The target is VirK, a bacterial protein. Its site combines strands, adjoining loops and a short stretch of helix, and the binder is an antibody Fv.

Target sequence: MIAKKLLIALSIAVPCVSAHAGPTIRLSGLTEVENALNQGASVSVAVDLSKCAPAGTTSTPGTTRGGLRINAYRITPDGTLSFADEHATVDASGQPIWQFIRYQVKPDQTVAFSTDLFALPSYNRLAPRISYACAIDQGIAFFVERH

Starting design: VH: DVQLQESGPSLVKPSQTLSLTCSVTGDSIRIGAWSWIRKFPGNRLEYMGFVFFGGKTYYNPSLKSRISITRDTSKNQYYLDLNSVTTEDTATYYCANSYAEYWGQGTLVTVSA VL: DIVLTQSPATLSVTPGNSVSLSCRASQSINSRLHWYQQKSHESPRLLIKYATTLESGIPSRFSGSGSGTDFTLSINSVETEDFGMYFCQQLYGKLFTFGGGTKLEIK

Modelled complex:
């Protein structure tokens, strides 16, 4: 019996990184990202999972490239910055799916990336959680537009 | 239980390279960040630097030209190389995770002719 | 560079009395501060995480307080086993540097 391959394209919506008035500034550490967010700045994230390592039960190299703009975040007392993204999208066969992506950025500059995929409208899980270990400027990069 | 253990020479001559190994058990060094910290005879602790995913490092600026921290994930070990040592580098050297929650036993390294 | 200044450098106390040790940061570090105890010939022992959280297995006579720039480690009713060095560490910058230490010694 050949197991059905679920070909799931990890879609990360690319925010419109428009040139405003000045260059974007790379934020090289968690403290810089946190300070920018706490001051109300718009922070963009570039994702390249090919520069991350599989983690948890994930064994396949990541291939997704994408980005997002952080619109909601949480900082815990241990200094972890958490934010997420979610997409209603379609799989390779055109079936609707819901993708939930979570980022956890640690003071030692490591970043945990995980994604969960659910069928719509049932919300049944389509695959085990996909997890990658990344770091700031290694698979996950942060930018703010200079004023 | 995460355990860290330093190994290497206890005596190093001036101008040589001090080389230490940290062996980690109970956790994988593949993910996370792993540090070297030293204590001088005057009870001053110095955070020397750490290595994290991708082999990336952050070093204490006072050591930047002399320090190298590397890792071997297949052995679950990481390493300190400190070049061109002087008697001022005499200290007890510890390995620890980046947040210093888990510490090795420490190894005294004396730099003496 | 984030500088942590610990005071006093030495604190002499009779067992049974209570003490407070100060750690002051050169800039706000929020609550990202650890406290350690180090006795002679031992590795440092984590006491308090993130300014106020008591580490598992540490006696409740130890407590931490403060945020921003001013932090305090309190030891209620000092016991003879508590004598030794105490260090604070910041976890806000890219490197997690230490204060200069306070020696707690018997009066």
């Amino acid at each position: 019996m050949i197991a059905k391959k679920l070909l799931i394209a990890l879609s990360i919506a690319v925010p419109c990184v428009s040139a405003h008035a000045g260059p974007t500034i790379r934020l090289s550490g968690l403290t810089e990202v946190e300070n920018a967010l706490n001051q109300g700045a718009s922070v963009s994230v570039a994702v390249d999972l090919s520069k991350c390592a599989p983690a948890g039960t994930t064994s396949t190299p990541g291939t997704t490239r994408g980005g997002l703009r952080i619109n909601a975040y949480r900082i815990t007392p241990d200094g972890t910055l958490s934010f997420a993204d979610e997409h209603a999208t379609v799989d390779a066969s055109g079936q609707p799916i819901w993708q939930f992506i979570r980022y956890q950025v640690k003071p030692d500059q490591t970043v945990a990336f995980s994604t969960d995929l659910f069928a719509l409208p049932s919300y049944n899980r389509l695959a085990p959680r996909i997890s990658y270990a990344c770091a700031i400027d290694q698979g996950i990069a942060f930018f703010v537009e200079r004023h | 239980d995460v355990q860290l253990q330093e190994s290497g020479p206890s005596l190093v001559k001036p101008s040589q390279t001090l080389s230490l190994t940290c062996s980690v058990t109970g956790d994988s060094i593949r993910i996370g960040a792993w540090s070297w910290i030293r204590k001088f005879p005057g009870n001053r602790l110095e955070y020397m630097g750490f290595v994290f995913f991708g082999g990336k490092t952050y070093y204490n600026p006072s050591l930047k030209s002399r320090i190298s921290i590397t890792r071997d994930t297949s052995k679950n070990q990481y390493y300190l190389d400190l070049n061109s040592v002087t008697t001022e580098d005499t200290a007890t050297y510890y390995c620890a995770n980046s947040y210093a929650e888990y510490w090795g036993q420490g190894t005294l390294v004396t730099v003496s002719a | 560079d984030i500088v942590l200044t610990q005071s006093p450098a030495t604190l002499s106390v009779t067992p049974g009395n209570s003490v407070s040790l100060s750690c002051r940061a050169s800039q706000s570090i929020n609550s990202r501060l650890h406290w350690y105890q180090q006795k002679s010939h031992e590795s440092p022992r984590l006491l308090i995480k993130y300014a106020t959280t008591l580490e598992s297995g540490i006696p409740s006579r130890f407590s931490g307080s403060g945020s921003g720039t001013d932090f305090t480690l309190s030891i209620n009713s000092v016991e003879t086993e508590d004598f030794g060095m105490y260090f604070c560490q910041q976890l806000y910058g890219k490197l997690f540097t230490f204060g200069g230490g306070t020696k707690l010694e018997i009066k």

Heavy- and light-chain residues carry the prefixes H: and L:, target residues have none, and numbering is sequential along each chain. Initially, the heavy chain covers P107 to T110 and the strands around C52 and C134, while the light chain meets P77 to G79 and the helix at T31 and E34. All structures and effects on binding are computational predictions, not measurements.

The first mutant, H:G54F, replaces a CDR-H2 glycine that has no stable contact. With this substitution, the binder's predicted hold on the target tightens. The phenylalanine lies against A135 and Q138, probably covering surface that glycine cannot reach, although its neighbours give up some contacts. This mutant becomes the running best.

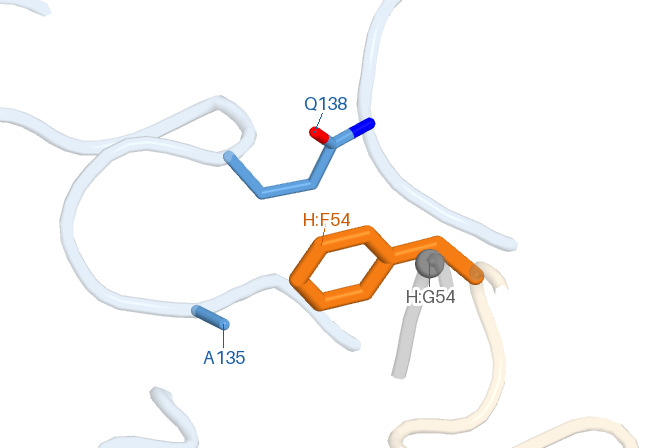
H:G54F beside A135 and Q138, with the old side chain in gray, the new one in orange and target residues in blue. The close-ups each come from a single predicted structure, whose polar contacts are dashed; the text goes by what most predictions agree on, which may be fewer bonds.

H:F52I + H:K56R alters a phenylalanine resting on Q109 and T110 and a lysine with no lasting partner. Following these substitutions, computed binding is enhanced. The isoleucine keeps T110, the arginine reaches Q138, and H:R30 gains a hydrogen bond to the P54 backbone. A smaller residue at H:52 may let the loops resettle, but neither substitution is tested alone. Both are carried forward.

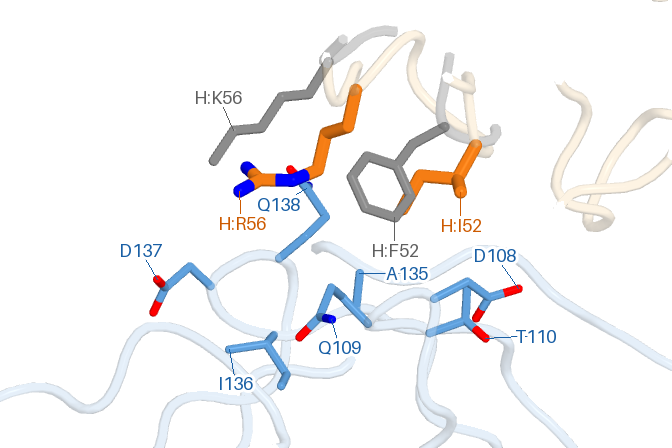
H:F52I + H:K56R, with D108 to T110 and A135 to Q138.

In H:I52N + H:F54W, the outgoing isoleucine touches T110, and the phenylalanine by now lies against K51, C52, A53 and Q138. The mutant is predicted to be a far worse binder. It cannot be placed reliably on the target, so no contacts explain the result. Asparagine may be too polar here, or tryptophan too bulky.

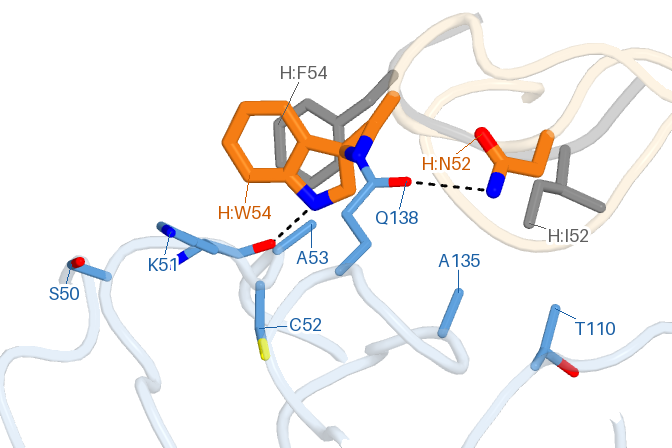
H:I52N + H:F54W, with S50 to A53, T110 and Q138.

H:F54G + H:R56G removes that same phenylalanine together with the arginine on Q138. Once both glycines are in the sequence, affinity is expected to be lower. H:G54 only grazes Q138, H:G56 finds no regular partner, and H:F53 shifts from T110 and A135 toward the vacated surface. Lost packing and a more flexible loop are plausible causes.

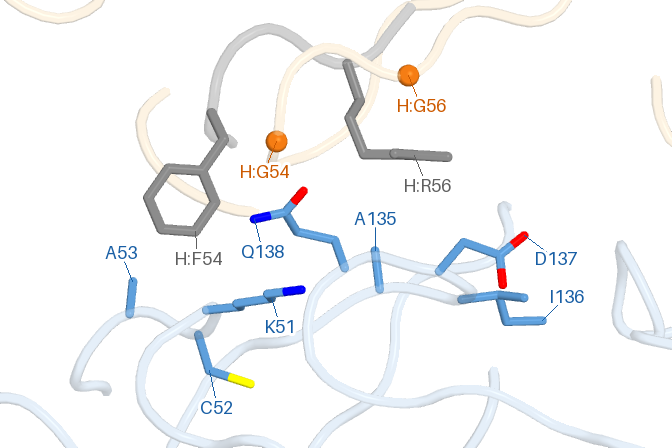
H:F54G + H:R56G, with K51 to A53 and A135 to Q138.

H:A33S + H:F53V changes a CDR-H1 alanine against D108 and a phenylalanine spanning T110 and A133 to A135. Carrying this pair, the binder is predicted to attach more firmly. The serine adds a hydrogen bond to D108 as H:S98 loses its own, while the valine merely brushes A53, T110 and C134. A small hydroxyl may suit the carboxylate, or valine may relieve crowding beside H:F54. Both substitutions join the running best.

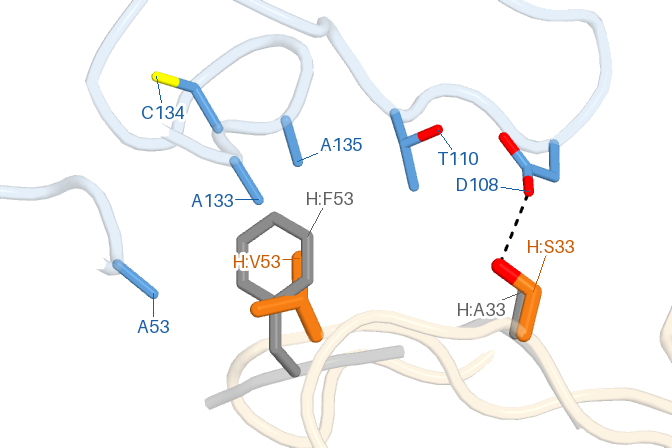
H:A33S + H:F53V, with A53, D108, T110 and A133 to A135.

H:S33N + H:F54Q replaces the serine bonded to D108 and the ring covering K51 to A53, C134 and Q138. This binder is expected to bind far less avidly than the running best. Asparagine still bonds to D108, and glutamine bonds to the C52 backbone while touching Q138. The new polar contact probably cannot repay the loss of broad aromatic packing, though the larger residue at H:33 may also contribute.

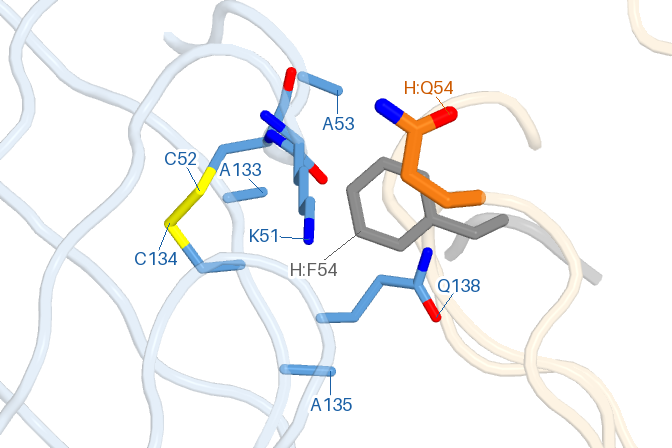
H:F54Q, with K51 to A53, C134 and Q138.

H:F50L + H:V53Y exchanges a ring against D108 and the valine that skims A53, T110 and C134. With these substitutions, the modelled hold loosens. Leucine scarcely reaches D108, tyrosine settles on T110, A133 and C134, and H:F54 loses K51. Thinner cover of D108 or displacement of H:F54 by its bulkier neighbour could be responsible.

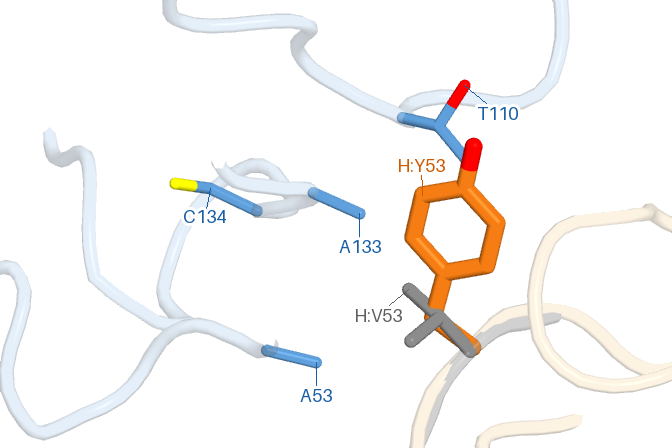
H:V53Y, with A53, T110, A133 and C134.

In H:Y99W + L:Y50G, the CDR-H3 tyrosine lies over P107 and D108 and bonds to the D108 backbone, while the CDR-L2 tyrosine rests on P77 and D78. Following the change, predicted binding is reduced. Tryptophan extends to K106 but lacks the backbone bond, and glycine trades side-chain packing for a main-chain bond to P77. Either loss may outweigh the bonds that L:N30 gains to E34 and N35.

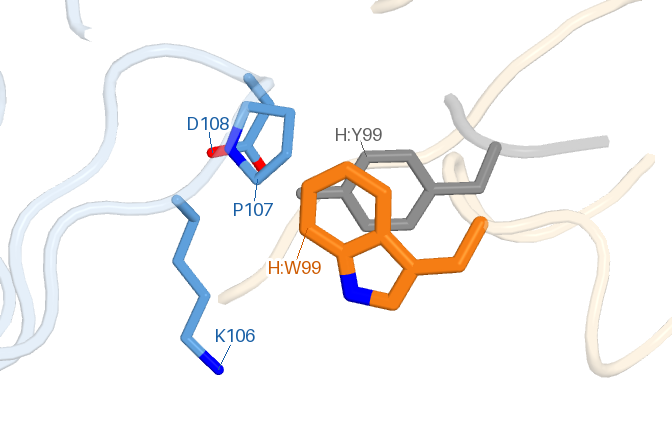
H:Y99W, with K106, P107 and D108.

L:Y50T + L:F96P changes the same light-chain tyrosine and a CDR-L3 phenylalanine on P107. The prediction is that this is probably a worse binder. Threonine touches P77 and bonds to its backbone, but proline makes no sustained contact, and H:Y99 loses its bond to the D108 backbone. This suggests that L:F96 both covers P107 and helps position H:Y99.

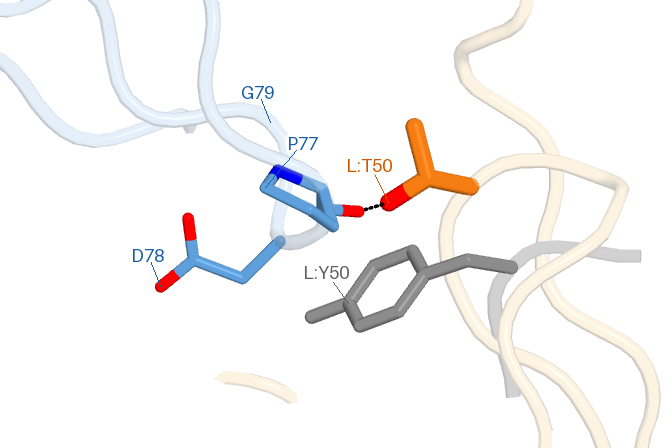
L:Y50T, with P77, D78 and G79.

H:R56K replaces an arginine that now hydrogen-bonds to the backbone of I136 and D137. Once lysine is in the sequence, computed affinity is essentially unchanged. Lysine keeps the I136 bond, so a long, positively charged donor appears sufficient. The running best retains arginine.

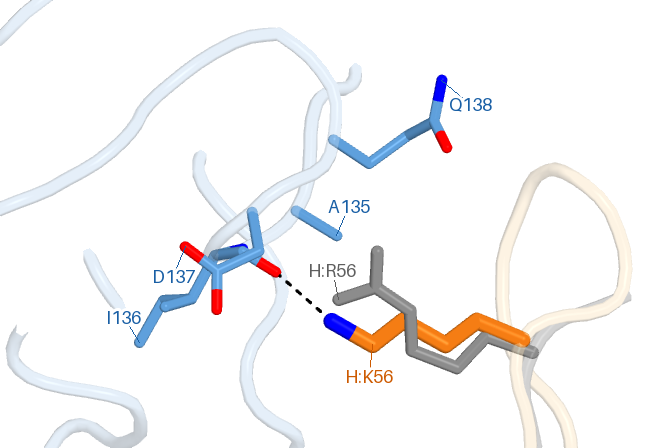
H:R56K, with A135 to Q138.

H:F50Y + L:Y50Q alters the heavy-chain ring on D108 and the light-chain ring on P77 and D78. Carrying both, the binder is predicted to attach with about equal firmness. Tyrosine keeps the D108 contact, and glutamine lies along P77 to G79, so each seems to fill its predecessor's role. Neither is carried forward.

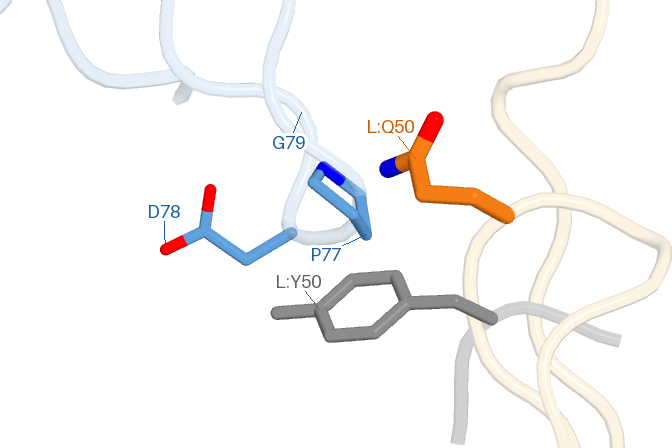
L:Y50Q, with P77, D78 and G79.

H:S33T + L:F96N replaces the serine bonded to D108 and the phenylalanine on P107. The binder is expected to bind much less avidly than the running best. Threonine preserves the hydrogen bond, but asparagine has no persistent contact, and H:F50 no longer rests on D108. Uncovering P107 is a likely cost, and threonine's extra methyl group may also crowd the residues around D108.

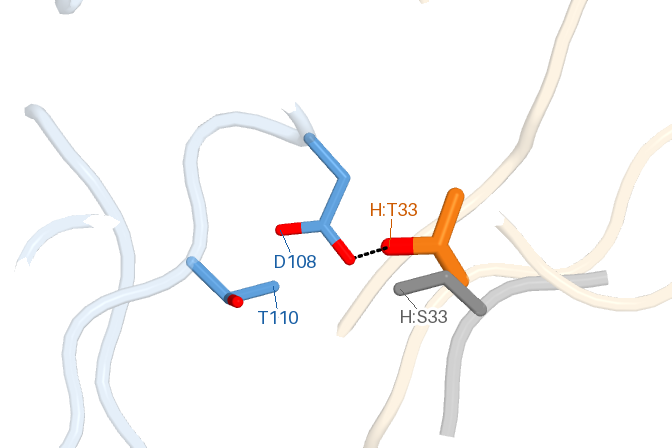
H:S33T, with D108 and T110.

H:Y58F removes the hydroxyl from a tyrosine lying against Q109. With this substitution, the predicted hold is about the same. Phenylalanine maintains the contact, which implies that the ring does the work. The running best keeps tyrosine.

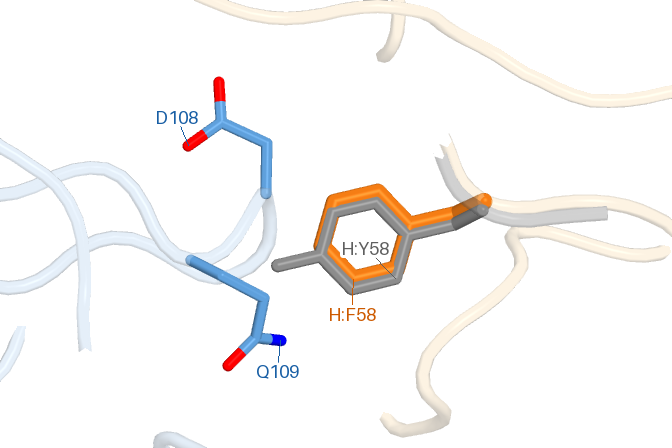
H:Y58F, with D108 and Q109.

H:F50H + H:R56W changes the ring on D108 and the arginine bonded to the I136 and D137 backbone. Following these substitutions, modelled binding is sharply reduced. Histidine hardly meets D108, while tryptophan leans on D137 and Q138 and bonds to Q138 in place of the earlier backbone partners. Weaker packing at D108, the lost backbone bonds or the lost positive charge could each contribute.

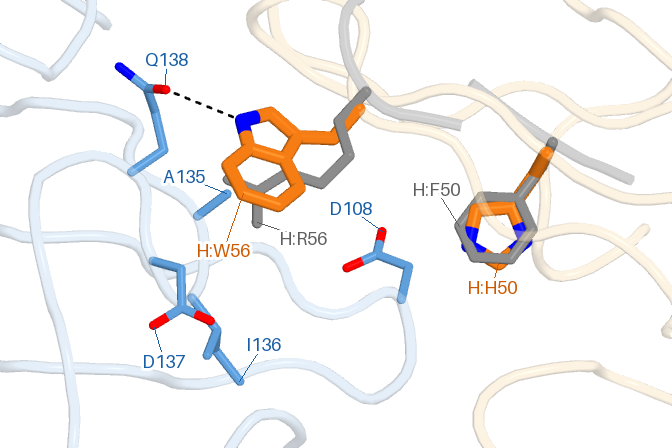
H:F50H + H:R56W, with D108 and A135 to Q138.

L:Y50N replaces only the tyrosine on P77 and D78. Once asparagine is in place, predicted affinity is about unchanged, and the running best stands. Asparagine touches just P77, so the ring appears dispensable. The earlier losses involving L:Y50 may therefore owe more to the accompanying H:Y99W and L:F96P.

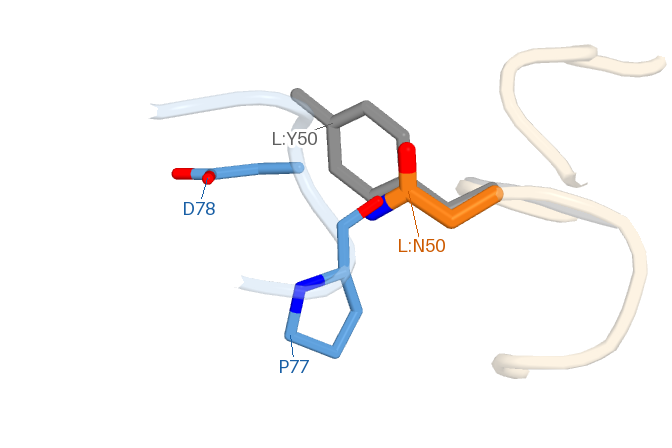
L:Y50N, with P77 and D78.

The best design overall carries H:A33S + H:F52I + H:F53V + H:G54F + H:K56R, with the light chain unaltered. It is predicted to bind far better than the starting design, and its interface is modelled with confidence.

Final design: VH: DVQLQESGPSLVKPSQTLSLTCSVTGDSIRIGSWSWIRKFPGNRLEYMGFVIVFGRTYYNPSLKSRISITRDTSKNQYYLDLNSVTTEDTATYYCANSYAEYWGQGTLVTVSA VL: DIVLTQSPATLSVTPGNSVSLSCRASQSINSRLHWYQQKSHESPRLLIKYATTLESGIPSRFSGSGSGTDFTLSINSVETEDFGMYFCQQLYGKLFTFGGGTKLEIK

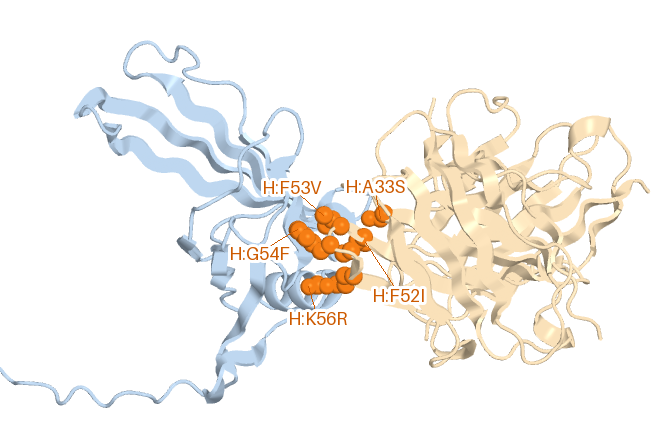
The final complex, with the target in pale blue, the binder in pale orange and the side chains that differ from the start as orange spheres.

The predictions favor a binder that encloses P107 and D108, with a small hydrogen-bonding serine at H:33, phenylalanine or tyrosine at H:50, tyrosine at H:99 and phenylalanine at L:96. Most of these preferences are inferred from paired substitutions. The clearest individual gain comes from phenylalanine at H:54, which ultimately covers K51 to A53, C134 and Q138. It is best accompanied by modest aliphatic residues at H:52 and H:53, and by arginine or lysine at H:56 to reach the backbone around I136.

H:58 does not need its hydroxyl, and L:50 accepts an amide side chain. The salt bridge from L:R32 to E34 and the contact of L:Y92 with T31 persist but are untested. The predictions argue against replacing H:F54, stripping the aromatic cover from P107 and D108, or enlarging H:33 beyond serine, even when the mutant gains hydrogen bonds elsewhere.